The binder covered a patch of strands and adjoining loops on a Peptidase S24/S26A/S26B/S26C domain-containing protein from Duganella, a surface that mixed aromatic and aliphatic side chains with charged and polar ones. The binder was a nanobody (VHH) of 119 residues. All structures and binding effects described here were computed, and none was measured.

Target sequence: MNKRANIPWARIEARLVELDKDQAWLRTTLEVEPNVITNWKSRGAPASKAVSIALALGLSTDQLLGSPVDLSDVPGAMRVVVAEPGDPNFYQIKKVKLQLRAGVTGFQTVPDIYDGDTISLRKNWVDRKGIHPSTLLALTVAGDSMEPNLYEGDVVVIDTADKVMKDGAVYAFNYDGESVIKRLVKERGDWWLFSDNPDQARHRPKGCRSGDCGIIGRVVKRETDHI

Starting binder sequence: QVQLQESGGGLVQPGGSLRLSCAASGFTFSNFPMSWVRQAPGEGREWVSSINGIGSGAYYADSVKGRFTIARDNVKNTLYLLMDSLKSDDTAVYYCARGFPYFGGFYSWGQGTQVTVSS

A model of the two together, with the target as the first chain:
Amino acid sequence: MNKRANIPWARIEARLVELDKDQAWLRTTLEVEPNVITNWKSRGAPASKAVSIALALGLSTDQLLGSPVDLSDVPGAMRVVVAEPGDPNFYQIKKVKLQLRAGVTGFQTVPDIYDGDTISLRKNWVDRKGIHPSTLLALTVAGDSMEPNLYEGDVVVIDTADKVMKDGAVYAFNYDGESVIKRLVKERGDWWLFSDNPDQARHRPKGCRSGDCGIIGRVVKRETDHI
Amino acid sequence: QVQLQESGGGLVQPGGSLRLSCAASGFTFSNFPMSWVRQAPGEGREWVSSINGIGSGAYYADSVKGRFTIARDNVKNTLYLLMDSLKSDDTAVYYCARGFPYFGGFYSWGQGTQVTVSS
Repeated sequence: MNKRANIPWARIEARLVELDKDQAWLRTTLEVEPNVITNWKSRGAPASKAVSIALALGLSTDQLLGSPVDLSDVPGAMRVVVAEPGDPNFYQIKKVKLQLRAGVTGFQTVPDIYDGDTISLRKNWVDRKGIHPSTLLALTVAGDSMEPNLYEGDVVVIDTADKVMKDGAVYAFNYDGESVIKRLVKERGDWWLFSDNPDQARHRPKGCRSGDCGIIGRVVKRETDHI
Repeated sequence: QVQLQESGGGLVQPGGSLRLSCAASGFTFSNFPMSWVRQAPGEGREWVSSINGIGSGAYYADSVKGRFTIARDNVKNTLYLLMDSLKSDDTAVYYCARGFPYFGGFYSWGQGTQVTVSS
């Protein structure tokens, strides 16, 4: 028996506030009777209406249903929430932490509760790069292995659709269950994870083999407070 | 394929100076730190100096600090080592290598250039 919970009214209402719209606008846009909205306020909207509600609100069905960032959901794929139109020139990219398992190519995301909700990327920059915003996520840098190029607390944007191995490019990796950001280096026919930090004794290069090294995605942008 | 070609070595008197060059190709030069490594006869490889990709940070072994200067030109894809106040102990083959030093020897490096310091 496959059953979905109703869409919580609070989620619909929060989006209406973002759009500077009210329930009368929603009722008119969806062409429903007033008692339908009243029922949704008390019991949530039915999942069968998810597509029409998502279209009216400028959301994906995953955003409306609360899929990948909801702890009760088991995400098989990662998703960037595309924030809509308070600023029509920007995508809003969620900051997340990764939950990884050794030898498993998939991962889960949880919200990064310490660094705020999102970062903004200009739509035309994303589009010119040929990047789909739904494949982007933002991660906070931990540790000092990529100094002086990335400092702890910096935010990187990862394109999870770009897993092509390129010598000298920076990626997020699942390395034996650990989330690491490293430079991918081809040396003598083998792939290696290198730290940018000159202290290589503390940050030793690691071989990148399919059994213990999985590419999560390519780092395409950073934001830093360090000057 | 990574290619590194060193030049500028030679015979020099103690106290003299030399400038080594390394022409790099086959990779995005500015993405990588670069190093000089030397090997004296009958000895292992010794790290000399490194520079980060944009050239803002330079690092030196204690034995050469204050005498050697590492630099890079990311337009010409060329790494340099300016060696002053040369000593007989500096006699070695000098190699240009891609990356920072680590044990295990996974440098892409060139053929080397001989530096000989003798009176």

Numbering ran sequentially along each chain, without an antibody scheme. In the starting model, most contacts came from the binder's third complementarity-determining region (CDR3), through Arg98, Phe100, Tyr102, Phe106 and Ser108, with others from Phe32 in CDR1 and Tyr59 in CDR2. Each mutant was built on the running best, initially this starting design.

The first mutant combined p.Asn31Glu and p.Phe32His in CDR1 with p.Phe100Leu in CDR3. Binder Asn31 had grazed target Gly168 and Arg183, Phe32 had rested on target Asp167, Gly168 and Val185, and Phe100 had lain against target Asn197, Pro198 and Gln200. In terms of predicted binding, the combination was a large step backward from the running best. The mutant could not be placed reliably on the target. Losing two phenyl rings may have removed important packing, but no single change could be blamed.

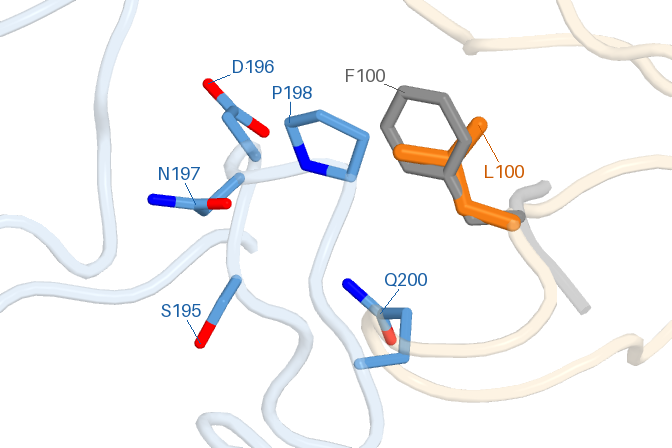
The p.Phe100Leu change is laid onto the earlier design's pose near target Asn197, Pro198 and Gln200, with the old side chain gray, the new one orange and target residues blue. The close-ups each come from a single predicted structure, whose polar contacts are dashed; the text follows the consensus of the predictions, so the two can differ.

The change p.Gly99Leu fell in CDR3, where the glycine had made no lasting contact with the target. It likely made the nanobody a tighter binder, and this mutant became the running best. The leucine settled against target Val185, Glu187 and Phe194, all on strands. Its branched hydrocarbon side chain probably buried nonpolar surface that glycine could not reach.

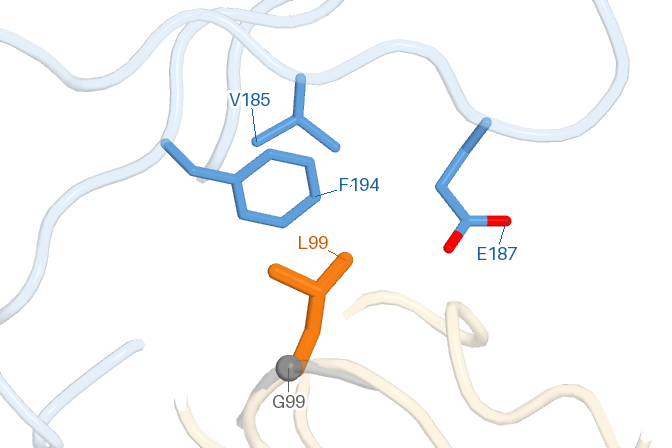
The p.Gly99Leu change is shown with target Val185, Glu187 and Phe194.

The next mutant carried p.Pro33Val, p.Gly53Asn and p.Tyr107Gly, one in each CDR. Binder Pro33 and Gly53 had lacked steady partners, while Tyr107 had brushed target Glu187 and Arg188. In comparison to the running best, the mutant showed a predicted gain in affinity, and all three changes were carried forward. Binder Asn53 formed a hydrogen bond to target Asn149, Val33 made no consistent contact, and Gly107 only skimmed target Glu187. The new bond was a plausible source of the gain, although this mutant did not isolate it.

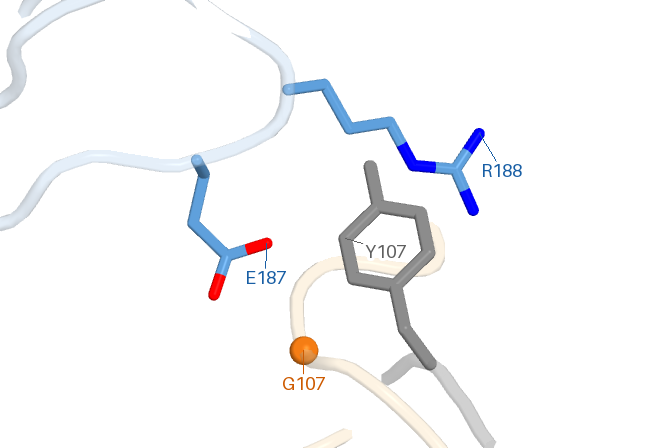
The p.Tyr107Gly change is shown with target Glu187 and Arg188.

The change p.Tyr102Gln replaced a CDR3 tyrosine that had touched target Phe194, Gln200 and Pro205 at the start but had no stable contact in the running best. Its computed consequence was greatly weakened binding, and it was dropped. The glutamine made only glancing contact with target Pro198. These contacts did not explain so large a loss.

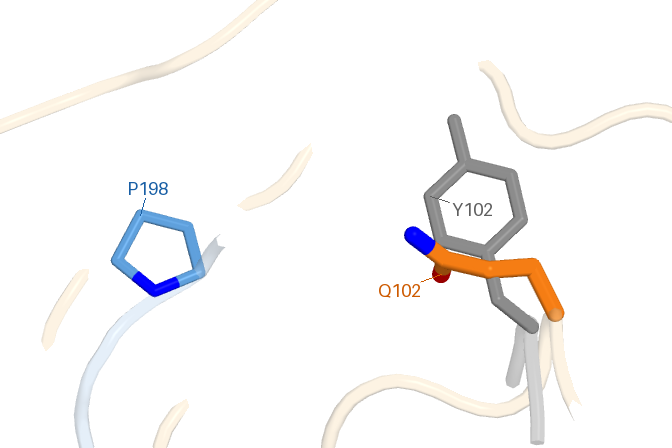
The p.Tyr102Gln change is shown with target Pro198.

Three CDR3 changes came together in p.Leu99Asn, p.Phe100Met and p.Gly107Pro. The leucine had covered target Val185, Glu187 and Phe194, the phenylalanine had met target Asn197, Pro198 and Gln200, and the glycine had grazed target Glu187. For modelled binding, the set was a long step back from the running best. No dependable pose emerged. A polar amide on a largely nonpolar patch, a lost ring and a backbone constrained by proline could each have contributed.

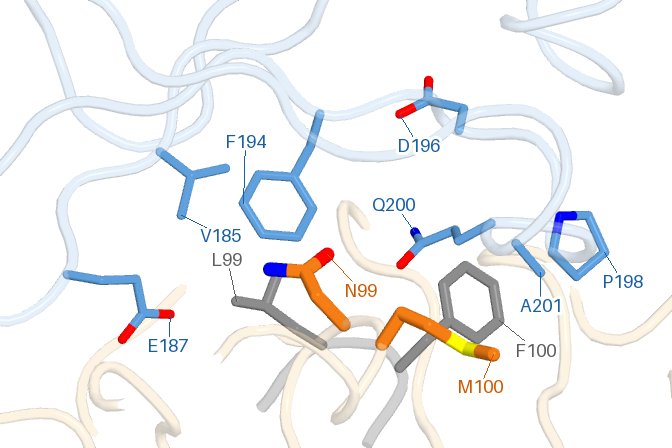
The p.Phe100Met and p.Leu99Asn changes are shown with target residues including Val185, Phe194, Pro198 and Gln200.

Another mutant joined p.Ile54Thr and p.Tyr59Lys in CDR2 to p.Phe100His. Binder Ile54 had lightly touched target Asn149, while Tyr59 and Phe100 had both leaned on target Pro198, the phenylalanine also reaching target Asn197 and Gln200. Together the changes likely made the nanobody a much looser binder than the running best. Its position on the target was left uncertain. Aromatic rings pack well against proline, so replacing both with more polar groups may have been costly, though the effects could not be separated.

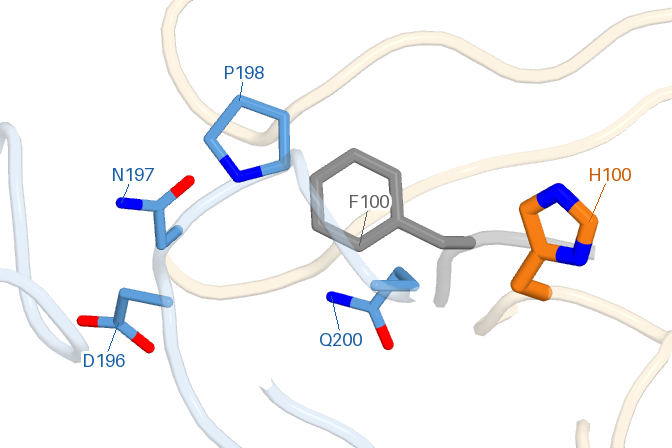
The p.Phe100His change is shown with target Asp196, Asn197, Pro198 and Gln200.

The change p.Arg98Tyr replaced a CDR3 arginine that had formed salt bridges with target Asp167 and Glu187 and a hydrogen bond to the backbone of target Lys186. Compared with the running best, the binder carrying it showed a large predicted loss of affinity. No convincing complex was obtained. Tyrosine can donate a hydrogen bond but has no positive charge, so it presumably could not stand in for a guanidinium group paired with two carboxylates.

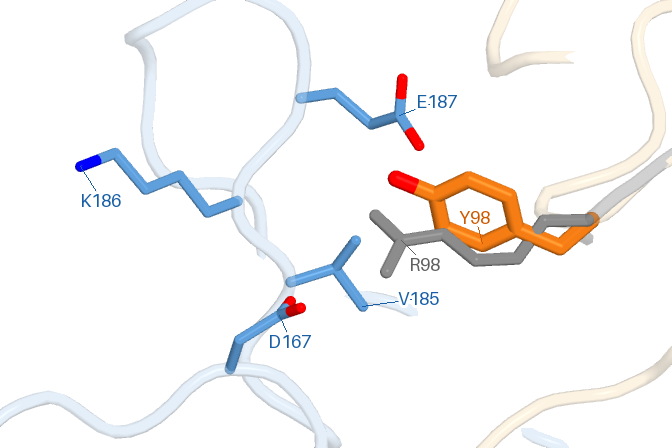
The p.Arg98Tyr change is laid onto the earlier design's pose beside target Asp167, Val185, Lys186 and Glu187.

In CDR1, p.Asn31Arg altered a residue that by then lay against target Gly168, hydrogen-bonded to that glycine's backbone, and bonded through its own backbone to target Arg183. The predicted consequence was severely weakened binding. The arginine kept the packing and the bond to target Arg183, but lost the bond to target Gly168 and brought its positive charge close to that of Arg183. Repulsion and the missing bond probably outweighed new packing elsewhere, by binder Val33, Asn52 and Tyr102 on target Asp196, Pro148 and Gln200, respectively.

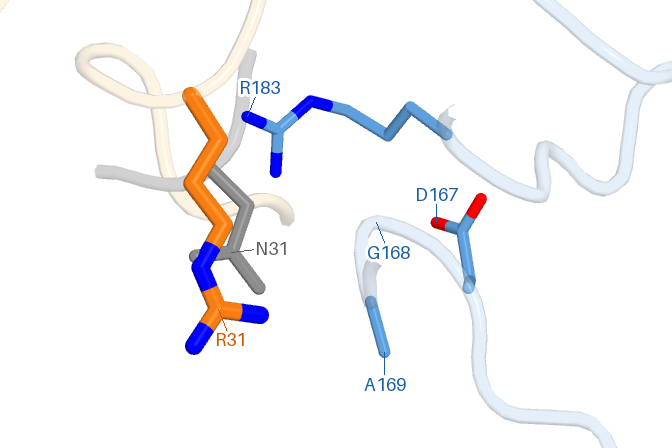
The p.Asn31Arg change is shown with target Asp167, Gly168, Ala169 and Arg183.

The change p.Leu99Pro exchanged the CDR3 leucine that sat on target Val185, Glu187 and Phe194. In terms of computed binding, it was a major step backward from the running best. The mutant had no trustworthy placement. Proline is nonpolar, but it reaches less far than leucine and restricts the backbone, so it may have both uncovered the patch and distorted the loop.

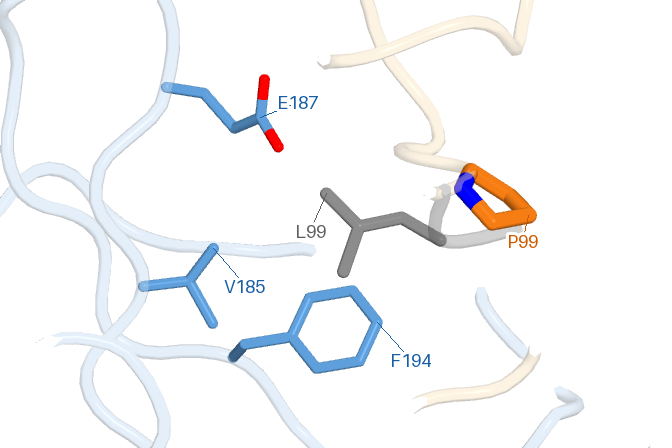
The p.Leu99Pro change is shown with target Val185, Glu187 and Phe194.

With p.Phe100Glu, the binder's ring against target Asn197, Pro198 and Gln200 was replaced on its own. This likely made the nanobody a far looser binder than the running best. No binding arrangement could be assigned with confidence. A carboxylate is costly to remove from water and lacks a broad nonpolar face. A preference for the phenyl ring here would also fit the combined mutants carrying leucine, methionine or histidine.

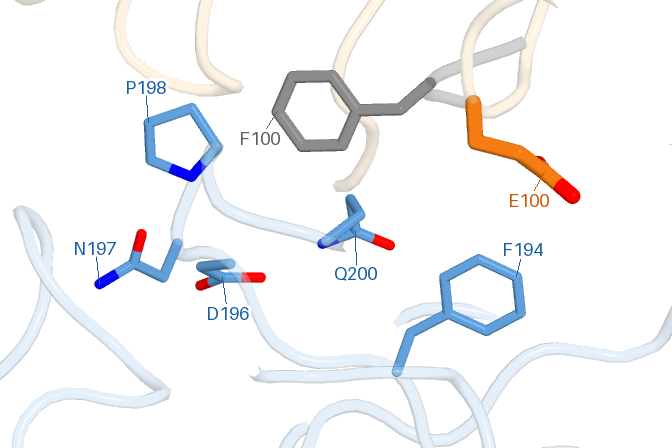
The p.Phe100Glu change is laid onto the earlier design's pose near target Asp196, Asn197, Pro198 and Gln200.

In CDR2, p.Asn53Leu replaced the asparagine that hydrogen-bonded to target Asn149. Relative to the running best, this binder showed a predicted loss of affinity. The leucine merely brushed target Arg183. Although similar in size to asparagine, its side chain cannot form hydrogen bonds, which suggested that polarity mattered more here than bulk.

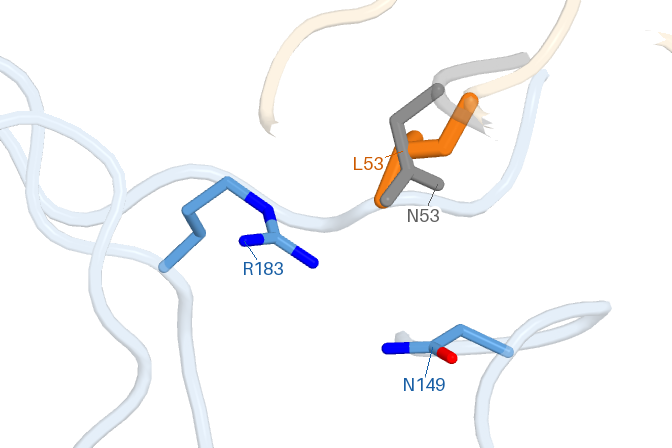
The p.Asn53Leu change is shown with target Asn149 and Arg183.

Also in CDR2, p.Gly57Gln replaced a glycine with no regular partner on the target. The modelled consequence was strengthened binding, and the mutant became the running best. The glutamine lay against target Pro148. Its long side chain probably extended the interface by covering part of the proline ring.

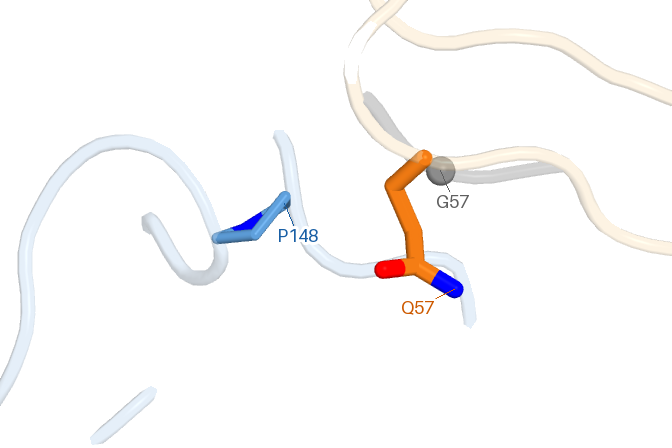
The p.Gly57Gln change is shown with target Pro148.

The next mutant combined p.Ile54Leu, p.Leu99His and p.Gly107His. In the running best, binder Leu99 rested on target Val185 and Phe194, Ile54 grazed target Asn149, and Gly107 skimmed target Glu187 and Arg188. In terms of predicted binding, the trio was a step backward. Binder His99 kept contact with target Phe194 but not Val185, while Leu54 and His107 only just reached target Asn149 and Glu187, respectively. Poorer coverage of the nonpolar patch was a reasonable explanation, though the other two changes may have shared the cost.

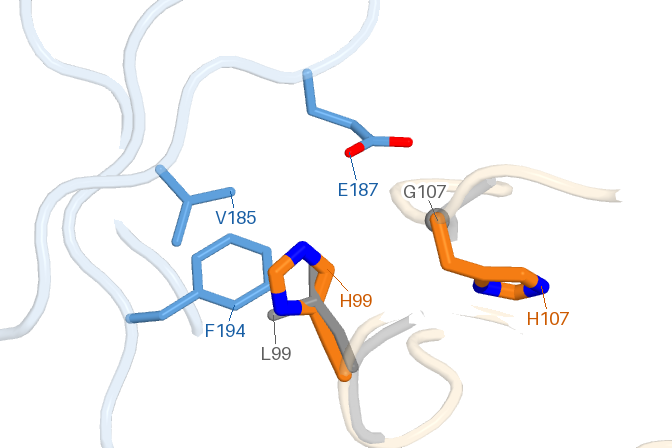
The p.Leu99His and p.Gly107His changes are shown with target Val185, Glu187 and Phe194.

The change p.Tyr102Gln then recurred in the newer background, where the tyrosine lay against target Gln200, Arg204 and Pro205 and hydrogen-bonded to that arginine. It likely left the binder neither appreciably tighter nor looser than the running best, which was retained. The glutamine again just touched target Pro198, and binder Ser108 lost its hydrogen bonds to target Glu187. The contacts did not explain why the change was tolerated here yet costly earlier, a reminder that an outcome in one background need not transfer to another.

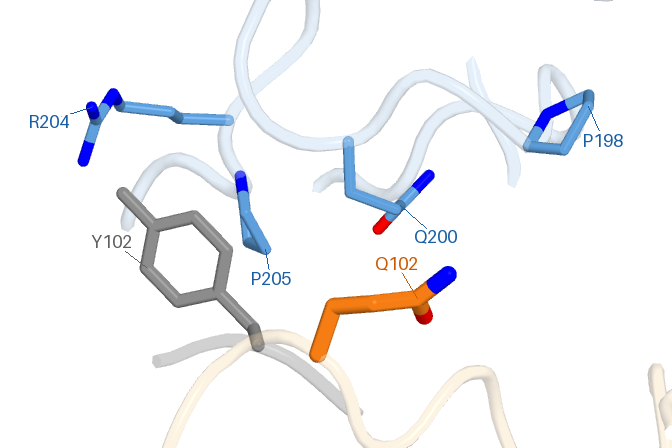
The p.Tyr102Gln change is shown with target Pro198, Gln200, Arg204 and Pro205.

The change p.Asn53Gly restored the original CDR2 glycine in place of the asparagine bonded to target Asn149. In comparison to the running best, the mutant showed a computed loss of affinity. The glycine made no persistent contact, and binder Tyr102 lost its packing against target Arg204. Together with the leucine result, this supported the inference that the asparagine's hydrogen bond had contributed to the earlier three-change gain.

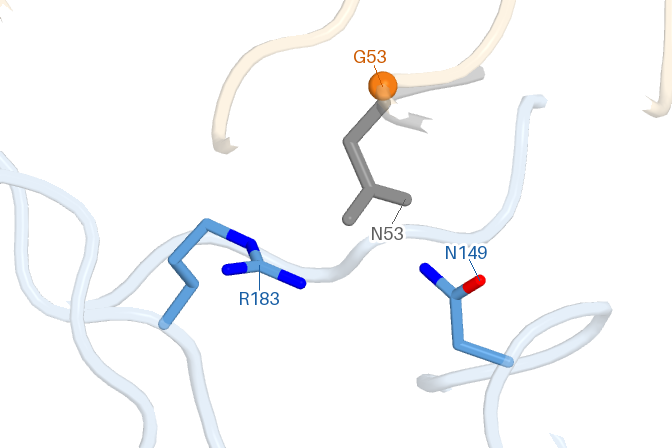
The p.Asn53Gly change is shown with target Asn149 and Arg183.

In CDR1, p.Phe32Ser replaced the ring lying over target Asp167, Gly168 and Val185. The expected consequence was sharply weakened binding. The model gave no reliable orientation for the mutant. A target glycine leaves room for a flat ring to approach the backbone, and a small polar serine probably could not fill that space.

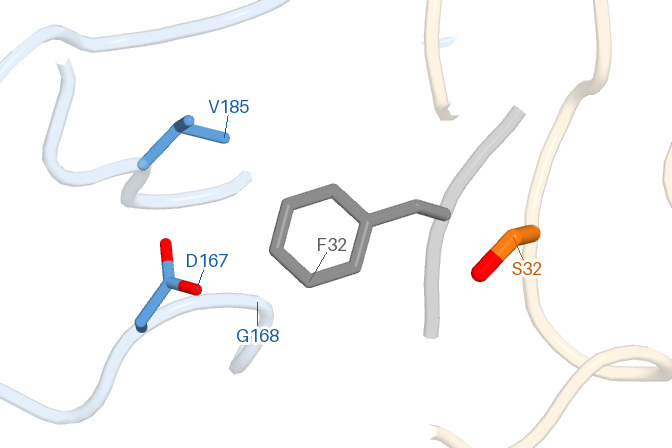
The p.Phe32Ser change is shown with target Asp167, Gly168 and Val185.

The change p.Ile54Arg replaced a CDR2 isoleucine in slight contact with target Asn149. In terms of predicted binding, it was neither a clear gain nor a clear loss, and the running best stood. The arginine packed against target Asn149 and hydrogen-bonded to it, but also approached target Arg222. Repulsion between the like charges may have cancelled the benefit of the new contacts.

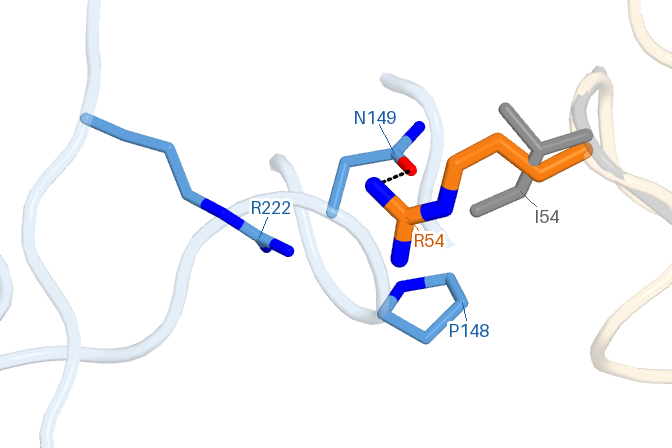
The p.Ile54Arg change is shown with target Pro148, Asn149 and Arg222.

The best design overall carried p.Pro33Val, p.Gly53Asn, p.Gly57Gln, p.Gly99Leu and p.Tyr107Gly. It was predicted to bind far better than the starting design, and its interface was modelled with confidence.

Final binder sequence: QVQLQESGGGLVQPGGSLRLSCAASGFTFSNFVMSWVRQAPGEGREWVSSINNIGSQAYYADSVKGRFTIARDNVKNTLYLLMDSLKSDDTAVYYCARLFPYFGGFGSWGQGTQVTVSS

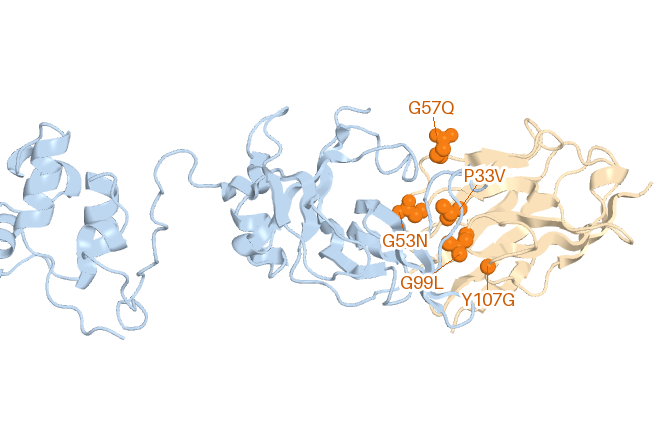
The whole final complex is shown with the target pale blue, the binder pale orange and the side chains that differ from the start as orange spheres.

The predictions favored a binder that paired a positive charge with close nonpolar packing. On the binder, that meant arginine at 98 for target Asp167 and Glu187, leucine at 99 for target Val185 and Phe194, phenylalanine at 32 over target Gly168 and Val185, and phenylalanine at 100 against the loop around target Pro198. In CDR2 they favored amide side chains, with Asn53 hydrogen-bonding to target Asn149 and Gln57 resting on target Pro148. Binder position 54 tolerated arginine without gain, and tyrosine was the safer choice at 102, although its value depended on the background. The predictions argued against small or polar replacements for the two phenylalanines, proline at 99, loss of the charge at 98 or the hydrogen bond at 53, and a positive side chain at binder position 31 beside target Arg183.